Exploring an antibody interface on an FMN-binding protein

The antibody covers a largely helical patch on the FMN-binding protein of Brenneria rubrifaciens, where methionines and other nonpolar side chains lie among acidic ones, with a loop alongside. Every structure and outcome here is computed, so effects on binding are predictions rather than measurements.

Target: MKKLIPAMLTALTLSFSLSAHSSATAPYKDGTYTGKGQGKEGEIEVSVSIKDGQIVNAEVVKHEDTEALMMGVVDNVVPELIEKQDINDVDAVTGATMSSDGVINAIKQALEQAKN

Starting antibody Fv: VH: DVQLQESGPSLVKPSQTLSLTCSVTGDFLIAISVSWIRKFPGNRLEYMGYVNYLGEASYNPSLKSRISITRDTSKNQYYLDLNSVTTEDTATYYCANSLGEYWGQGTLVTVSA VL: DIVLTQSPATLSVTPGNSVSLSCRASQSIGQNVHWYQQKSHESPRLLIKFDGIRLSGIPSRFSGSGSGTDFTLSINSVETEDFGMYFCQQLQTTPFTFGGGTKLEIK

Here is the predicted structure of the unmutated complex.
Amino acid sequence: MKKLIPAMLTALTLSFSLSAHSSATAPYKDGTYTGKGQGKEGEIEVSVSIKDGQIVNAEVVKHEDTEALMMGVVDNVVPELIEKQDINDVDAVTGATMSSDGVINAIKQALEQAKN
Amino acid sequence: DVQLQESGPSLVKPSQTLSLTCSVTGDFLIAISVSWIRKFPGNRLEYMGYVNYLGEASYNPSLKSRISITRDTSKNQYYLDLNSVTTEDTATYYCANSLGEYWGQGTLVTVSA
Amino acid sequence: DIVLTQSPATLSVTPGNSVSLSCRASQSIGQNVHWYQQKSHESPRLLIKFDGIRLSGIPSRFSGSGSGTDFTLSINSVETEDFGMYFCQQLQTTPFTFGGGTKLEIK
């Protein structure tokens, strides 16, 4: 699966401490949750990790889309999610909309399971 | 914003290993997918390979067992090793993100005795 | 490997005229083509991603079209800053190969 990003964890902790919006992003129970969404060429499955009430990682565990599209989507969507802590604030990658929507919808499904 | 920069030797002797580093910097750093591309004299671009967001690599078959692309996520650095170089490996080497939106400045590597 | 054939190899144009640059793939790549500009001593600059999507900051005189195996980069009313090398890249299947390039030069 997608491994935890050490620099991201450090940056998330600092950003979280400094952001006024961080207090609004603690609606999740700690754990690891999976979700599914429809990508361009097939089903996408993600694994979302919550630690100390915060989203700390999201990994694409299964997909059938082209590798270039998925790399582009993950490299943009996951950092934005971790920065903003709200999947509804994360934008699809222009030109990779179906793959982006698949990942975003899979994350939404996982986060529904994580809700307190 | 994200910035990429290649570093390493500018001169390598034949039969040795060419080793380059791509350093990724910016306001918000995460592990990304990184590609290595080289430009030969005569303006030909060759896609060398990538390491993806999971740390899995894929290589151009033309480079076969000579190439290794690895990373150190704690340093946000990505590495290219090319073994057994010849003068035909003389090129400008670039690292880039997977979609080609950000490129390093490139580093010229000359393979010569 | 998917081979991308760019034509012409060199295109001479008077500024103000329009040109089309061709990229032909050896097999279908859908719309998974990127177009780059590279000027002397610079890194490649992504102009068009996924065939027709212009990146922010790229002049509207650049446009991409095509699908399958035949792709075109169009430059309407070429400006003097447009001269240089142009490359297509396919992103359908690894290795993500480049075309041989088209040199756009002043006539």
């Amino acid at each position: 699966m997608k491994k935890l990003i050490p620099a991201m964890l450090t940056a998330l902790t600092l950003s979280f401490s400094l952001s006024a919006h961080s207090s609004a992003t603690a609606p999740y129970k700690d754990g690891t949750y999976t979700g599914k969404g429809q990508g361009k060429e097939g089903e996408i499955e993600v694994s979302v990790s919550i630690k100390d009430g915060q989203i700390v990682n999201a990994e694409v565990v299964k997909h059938e889309d082209t590798e270039a599209l998925m790399m582009g989507v993950v490299d943009n969507v996951v950092p934005e999610l971790i920065e903003k802590q709200d999947i509804n604030d994360v934008d699809a990658v222009t030109g990779a909309t179906m793959s982006s929507d698949g990942v975003i919808n899979a994350i939404k499904q996982a986060l529904e399971q994580a809700k307190n | 914003d994200v910035q990429l920069q290649e570093s390493g030797p500018s001169l390598v002797k034949p039969s040795q290993t060419l080793s380059l580093t791509c350093s990724v910097t910016g306001d918000f750093l995460i592990a990304i997918s990184v590609s290595w591309i080289r430009k030969f004299p005569g303006n030909r671009l060759e896609y060398m390979g990538y390491v993806n967001y999971l740390g899995e690599a894929s290589y151009n078959p033309s480079l076969k067992s000579r190439i290794s692309i690895t990373r150190d996520t704690s340093k946000n650095q990505y590495y290219l090793d090319l073994n057994s170089v010849t003068t035909e490996d003389t090129a400008t080497y670039y690292c880039a993100n997977s979609l080609g939106e950000y490129w390093g400045q490139g580093t010229l590597v000359t393979v010569s005795a | 490997d998917i081979v991308l054939t760019q034509s012409p190899a060199t295109l001479s144009v008077t500024p103000g005229n329009s040109v089309s640059l061709s990229c032909r793939a050896s097999q279908s790549i859908g719309q998974n083509v990127h177009w780059y500009q590279q000027k002397s001593h610079e890194s490649p600059r992504l102009l068009i991603k996924f065939d027709g999507i212009r990146l922010s900051g790229i002049p509207s005189r650049f446009s991409g079209s095509g699908s399958g195996t035949d792709f075109t980069l169009s430059i309407n009313s070429v400006e003097t800053e447009d001269f240089g090398m142009y490359f297509c890249q396919q992103l359908q299947t690894t290795p993500f190969t480049f075309g041989g390039g088209t040199k756009l030069e002043i006539k």

H: and L: mark the antibody's heavy and light chains, and unprefixed residues belong to the target. Numbering is sequential along each chain. Each step makes substitutions in the parent, the best design so far.

Step 1. Problem: Do H:phenylalanine 28 to valine, H:isoleucine 30 to threonine, H:serine 33 to valine and L:phenylalanine 50 to tryptophan make the binder less sticky? Solution: Yes, it is predicted to be far less sticky. In the parent, H:Phe28 meets Glu83, H:Ser33 meets Met71 and Asp75, and L:Phe50 lies against Leu69 and Gly95. The variant has no reliable pose, leaving the cause unclear.

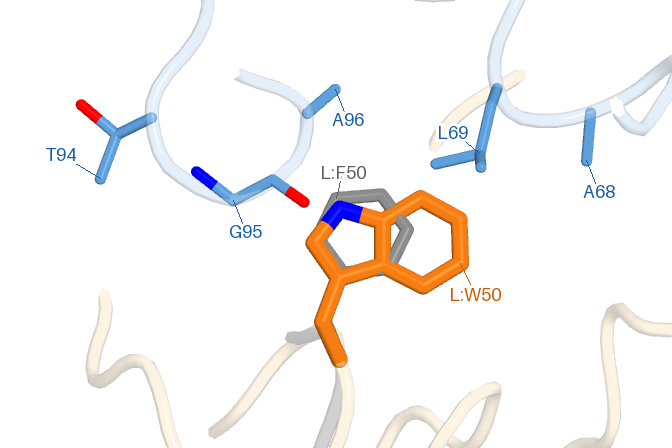
L:phenylalanine 50 to tryptophan, overlaid on the parent's pose near Leu69 and Gly95, with the old side chain gray, the new orange and target residues blue. Only one of the repeated predictions is pictured each time, with dashes for its possible hydrogen bonds; the text follows the consensus of the predictions, so the two can differ.

Step 2. Problem: Assess whether H:leucine 29 to aspartate, H:isoleucine 30 to methionine, H:tyrosine 53 to isoleucine and L:glutamine 92 to glycine damage binding. Solution: They do; predicted binding suffers greatly. No dependable pose emerges. Of the replaced residues, only H:Tyr53 makes substantial contact, covering Met70, Met71 and Val74, so its loss is a plausible cause.

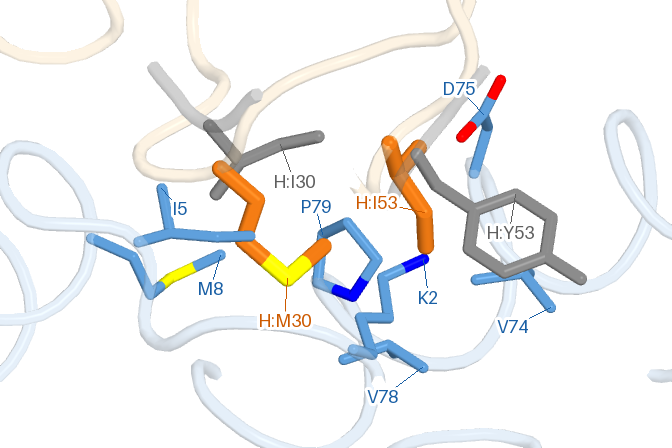
H:tyrosine 53 to isoleucine and H:isoleucine 30 to methionine, overlaid on the parent's pose near Val74, Val78 and Pro79.

Step 3. Problem: Is the binder worse than the parent after H:isoleucine 30 to phenylalanine, H:tyrosine 50 to isoleucine, H:serine 98 to isoleucine and L:phenylalanine 96 to methionine? Solution: Yes, it is predicted to bind far worse. H:Tyr50, H:Ser98 and L:Phe96 all touch Met71 in the parent. Reshaping them together may spoil its pocket, though the variant's placement is too uncertain to tell.

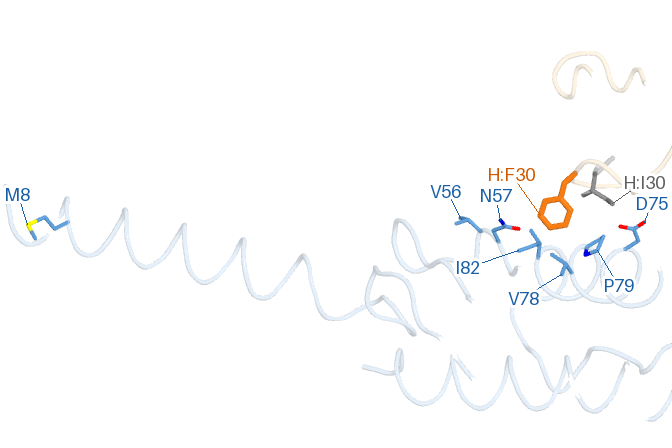
H:isoleucine 30 to phenylalanine, near Val78, Pro79 and Ile82.

Step 4. Problem: Do H:asparagine 52 to tyrosine and H:tyrosine 53 to phenylalanine strengthen the hold on the target? Solution: No, the modelled hold is much weaker. No trustworthy pose remains. H:Asn52 hydrogen-bonds to Glu67 in the parent, where a bulky ring may not fit, and the neighboring substitution removes a hydroxyl.

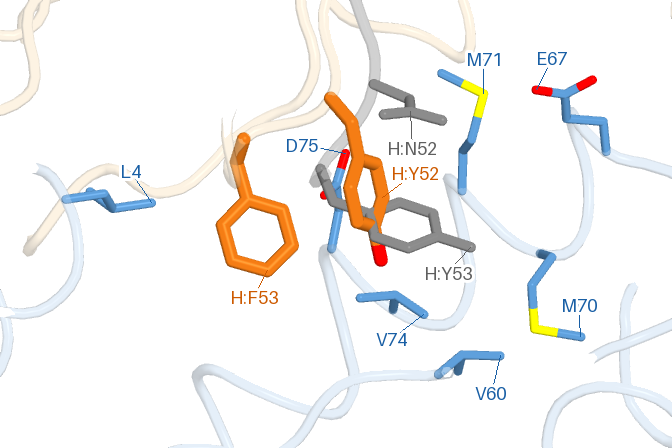
H:asparagine 52 to tyrosine and H:tyrosine 53 to phenylalanine, near Glu67, Met70 and Met71.

Step 5. Problem: After L:glycine 30 to aspartate and L:phenylalanine 96 to tyrosine, does binding go down? Solution: No, predicted binding goes up. L:Tyr96 keeps the old ring's contact with Ala68 but loses Met71, and L:Asp30, like the glycine, has no steady partner. These contacts do not explain the gain. The variant becomes the parent.

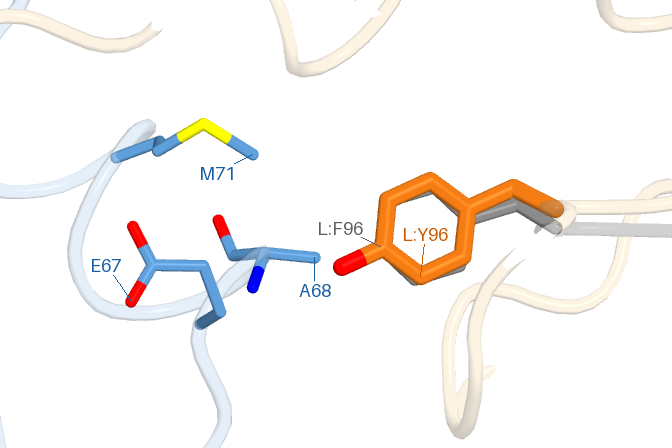
L:phenylalanine 96 to tyrosine, near Glu67, Ala68 and Met71.

Step 6. Problem: With H:isoleucine 30 to valine, H:leucine 54 to asparagine, H:serine 98 to glycine and L:asparagine 32 to isoleucine, is the binder less sticky? Solution: No, it is predicted to be stickier. H:Val30 preserves contact with Val78 and Pro79. H:Asn54 trades the leucine's contact with Glu59 for a hydrogen bond to the Val60 backbone. L:Ile32 settles against Thr66 and Leu69, a nonpolar neighbor the asparagine only grazes, and H:Tyr53 gains hydrogen bonds to His63 and Glu67. Together these apparently outweigh the serine's lost Met71 packing and Asp75 bond. All four substitutions carry forward.

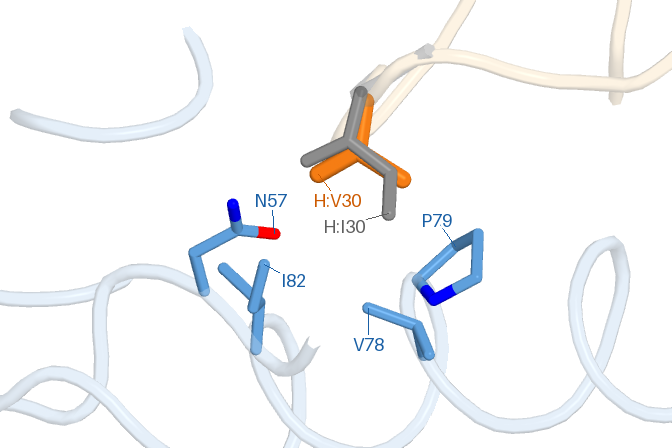
H:isoleucine 30 to valine near Val78 and Pro79, with the old binder overlaid on the new pose.

Step 7. Problem: Assess whether L:lysine 49 to aspartate and L:tyrosine 96 to tryptophan damage binding. Solution: They do; computed binding drops sharply. L:Trp96 presses on Ala68 and Met71, but the pose shifts. Framework residue L:Asp49 loses the lysine's faint touch on Val93 and Thr94, while L:Ile32 leaves Leu69 and L:Phe50 leaves Gly95. Local gains seem to cost contacts elsewhere.

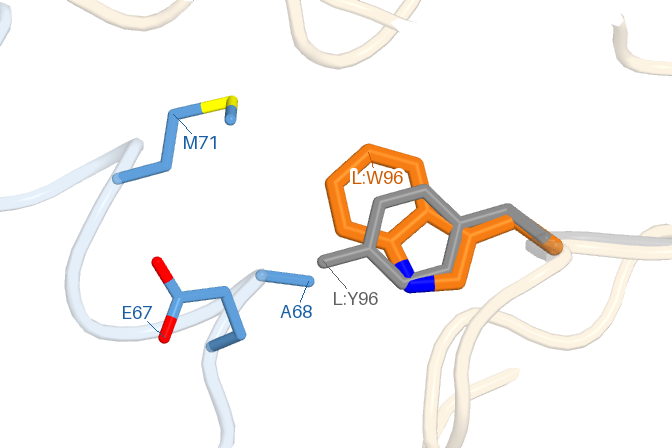
L:tyrosine 96 to tryptophan near Ala68 and Met71, with the old binder overlaid on the new pose.

Step 8. Problem: Is the binder worse after H:leucine 99 to phenylalanine and L:tyrosine 96 to arginine? Solution: Yes, it is expected to bind worse. H:Phe99 adds Ala68 to the leucine's Gly72 contact, but L:Arg96 only skims Ala68 and Met71, and H:Tyr53 loses its packing against Glu67. A charge may suit those nonpolar neighbors poorly.

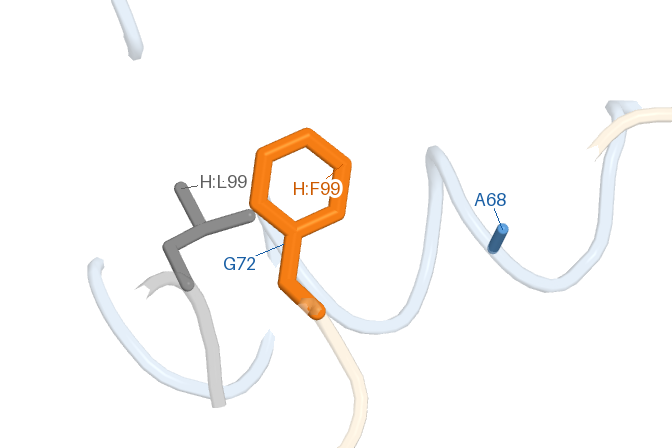
H:leucine 99 to phenylalanine, near Ala68 and Gly72.

Step 9. Problem: Do H:tyrosine 50 to lysine and H:glycine 98 to arginine strengthen the hold? Solution: No, the predicted hold is far weaker. The variant cannot be placed reliably. Both positions border Met71, where long charged side chains may be costly to bury despite the nearby acids.

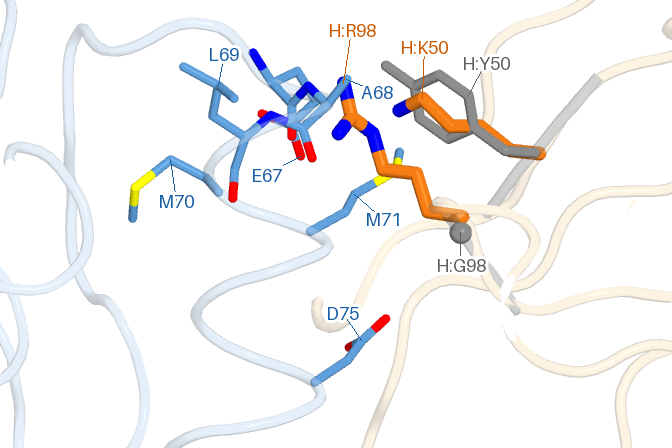
H:tyrosine 50 to lysine and H:glycine 98 to arginine, overlaid on the parent's pose near Glu67, Met71 and Asp75.

Step 10. Problem: After H:phenylalanine 28 to tyrosine and H:tyrosine 53 to arginine, does binding go down? Solution: Yes, it goes down in the prediction. The pose shifts, and the H:28 ring moves from Glu83 to Pro79. H:Arg53 hydrogen-bonds to Asn57 and the Ala58 backbone but abandons His63, Glu67, Met70 and Met71, while H:Asn52 loses its Glu67 bond. The new bonds apparently cannot compensate.

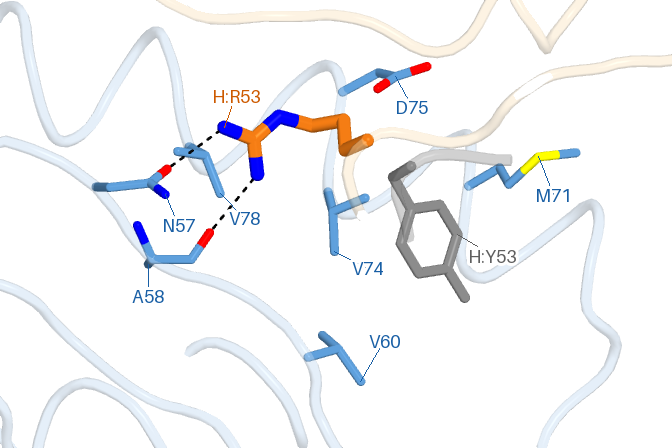
H:tyrosine 53 to arginine, near Asn57, Ala58 and Val74.

Step 11. Problem: Do H:leucine 29 to serine and H:valine 30 to leucine make the binder less sticky? Solution: Yes, it is modelled as less sticky. H:Leu30 reaches Ile82 instead of Val78 and Pro79, the pose moves, and H:Tyr53 loses packing with Glu67 and Met70. Neither residue at H:29 steadily touches the target, though the serine could alter the loop's shape.

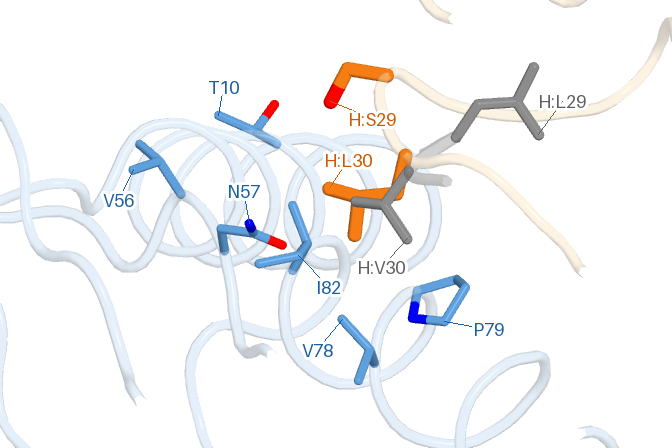
H:leucine 29 to serine and H:valine 30 to leucine, near Val78, Pro79 and Ile82.

Step 12. Problem: Assess whether L:isoleucine 53 to valine and L:leucine 91 to serine damage binding. Solution: They don't; predicted binding improves. L:Val53 retains Thr94, while L:Ser91 only brushes Thr66 and Ala68, giving up the leucine's closer Ala68 contact. Trimming these side chains may let the heavy chain seat better: H:Tyr50 gains Glu67, H:Asn52 gains Met71 and H:Tyr53 gains Val60. This is the new parent.

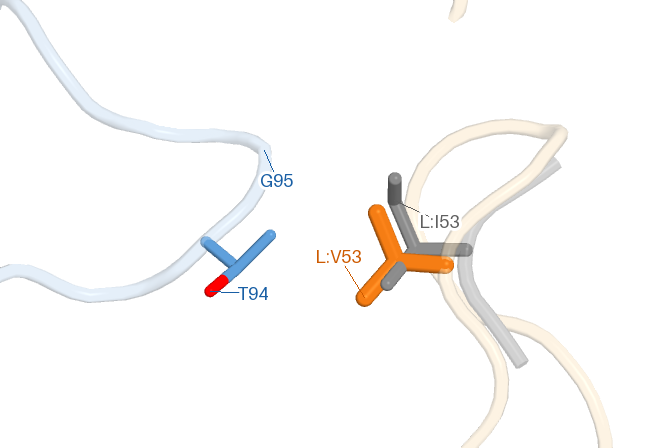
L:isoleucine 53 to valine, near Thr94 and Gly95.

Step 13. Problem: Is the binder worse after H:tyrosine 53 to phenylalanine, L:phenylalanine 50 to threonine, L:valine 53 to histidine and L:serine 91 to phenylalanine? Solution: Yes, it is predicted to bind worse. H:Phe53 keeps the nonpolar contacts but, lacking a hydroxyl, cannot hydrogen-bond to His63 or Glu67. L:Thr50 retains Gly95 but loses Leu69 and Ala96. L:His53 still meets Thr94 and L:Phe91 reaches Ala68, apparently without offsetting the losses.

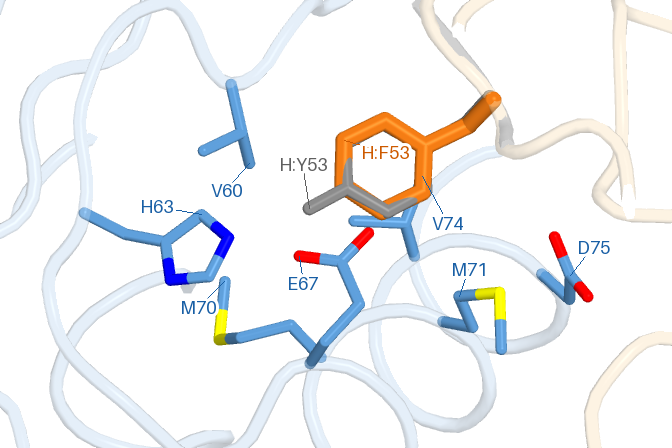
H:tyrosine 53 to phenylalanine, near His63, Glu67 and Met71.

Step 14. Problem: Do H:isoleucine 32 to leucine, H:asparagine 52 to lysine, H:asparagine 54 to serine and L:serine 91 to glycine strengthen the hold? Solution: No, the computed hold is much weaker. H:Lys52 forms a salt bridge with Glu67 but loses Met71. H:Ser54 lacks the Val60 backbone bond, and H:Val30 leaves Val78 and Pro79. Contacts at H:32 and L:91 stay faint. A salt bridge alone does not guarantee a better interface.

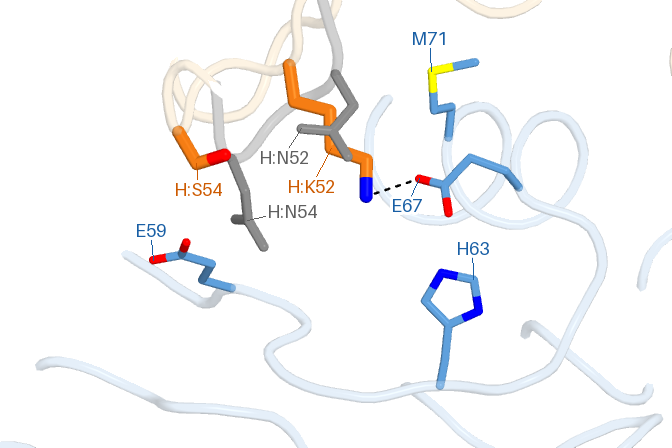
H:asparagine 52 to lysine and H:asparagine 54 to serine near Glu59 and Glu67, with the old binder overlaid on the new pose.

Step 15. Problem: After H:phenylalanine 28 to histidine and L:serine 91 to alanine, does binding go down? Solution: No, predicted binding stays about level. H:His28 keeps Glu83 but loses Ile82, and L:Ala91 touches Thr66 and Ala68 as lightly as the serine, suggesting its hydroxyl is dispensable. The parent is retained.

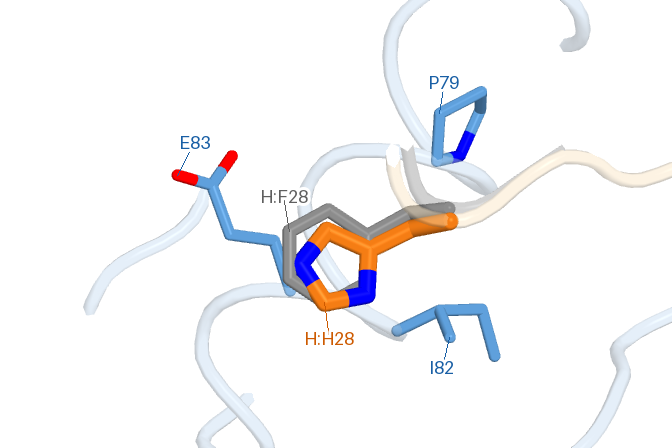
H:phenylalanine 28 to histidine, near Ile82 and Glu83.

Step 16. Problem: With H:tyrosine 50 to lysine, L:isoleucine 32 to phenylalanine, L:phenylalanine 50 to glutamine and L:valine 53 to leucine, is the binder less sticky? Solution: Yes, it is expected to be far less sticky. No credible pose results. The substitutions replace partners of Met71, Leu69 and Thr94 at once, so none can be singled out.

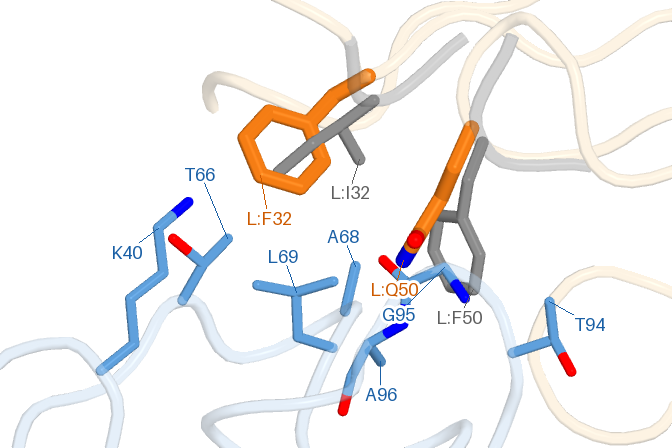
L:isoleucine 32 to phenylalanine and L:phenylalanine 50 to glutamine, overlaid on the parent's pose near Thr66, Leu69 and Gly95.

Step 17. Problem: Assess whether H:tyrosine 53 to glutamine, H:glycine 98 to alanine, L:serine 91 to proline and L:tyrosine 96 to lysine damage binding. Solution: They do; modelled binding suffers badly. H:Gln53 keeps only Val74 from the tyrosine's broad footprint, and L:Lys96 scarcely reaches Met71. H:Ala98 gains Met71 and L:Pro91 gains Ala68, seemingly too little to replace the rings.

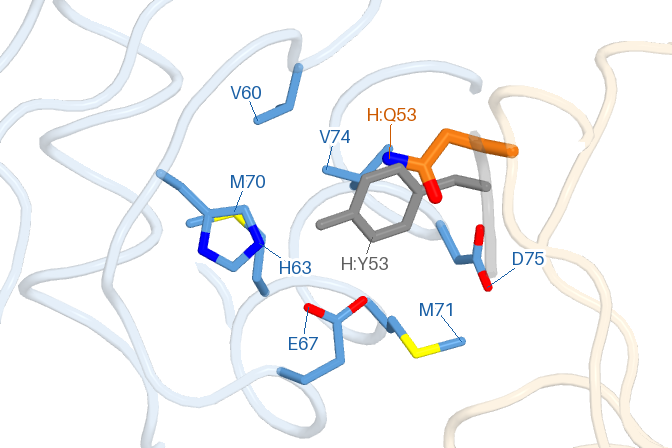
H:tyrosine 53 to glutamine, near His63, Glu67 and Val74.

The best design combines steps 5, 6 and 12 and is predicted to bind far better than the start, with a confidently modelled interface.

Final antibody Fv: VH: DVQLQESGPSLVKPSQTLSLTCSVTGDFLVAISVSWIRKFPGNRLEYMGYVNYNGEASYNPSLKSRISITRDTSKNQYYLDLNSVTTEDTATYYCANGLGEYWGQGTLVTVSA VL: DIVLTQSPATLSVTPGNSVSLSCRASQSIDQIVHWYQQKSHESPRLLIKFDGVRLSGIPSRFSGSGSGTDFTLSINSVETEDFGMYFCQQSQTTPYTFGGGTKLEIK

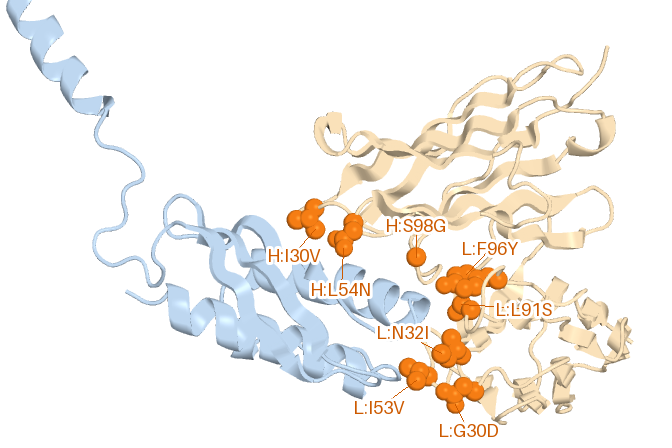
The final complex, with the target pale blue, the binder pale orange and side chains that differ from the start as orange spheres.

What does this target want? Since substitutions come in groups, individual preferences remain inferences. The predictions favor surrounding Met71 with uncharged side chains: tyrosines at H:50, H:53 and L:96, plus H:Ser33 and H:Asn52. H:Tyr53 stands out, laying its ring on nonpolar residues while hydrogen-bonding to His63 and Glu67. Short polar residues supply further bonds: H:Ser33 to Asp75, H:Asn52 to Glu67 and H:Asn54 to the Val60 backbone.

Around this center, the predictions favor H:Val30 against Val78 and Pro79, L:Ile32 and L:Phe50 against Leu69, L:Val53 against Thr94, a ring at H:28, and serine or alanine at L:91. In the final model, L:Asp30 also forms a salt bridge with Lys40. The predictions disfavor replacing the central tyrosines, adding bulk at H:30 or H:98, and bringing lysine or arginine beside Met71, however inviting the neighboring acids look.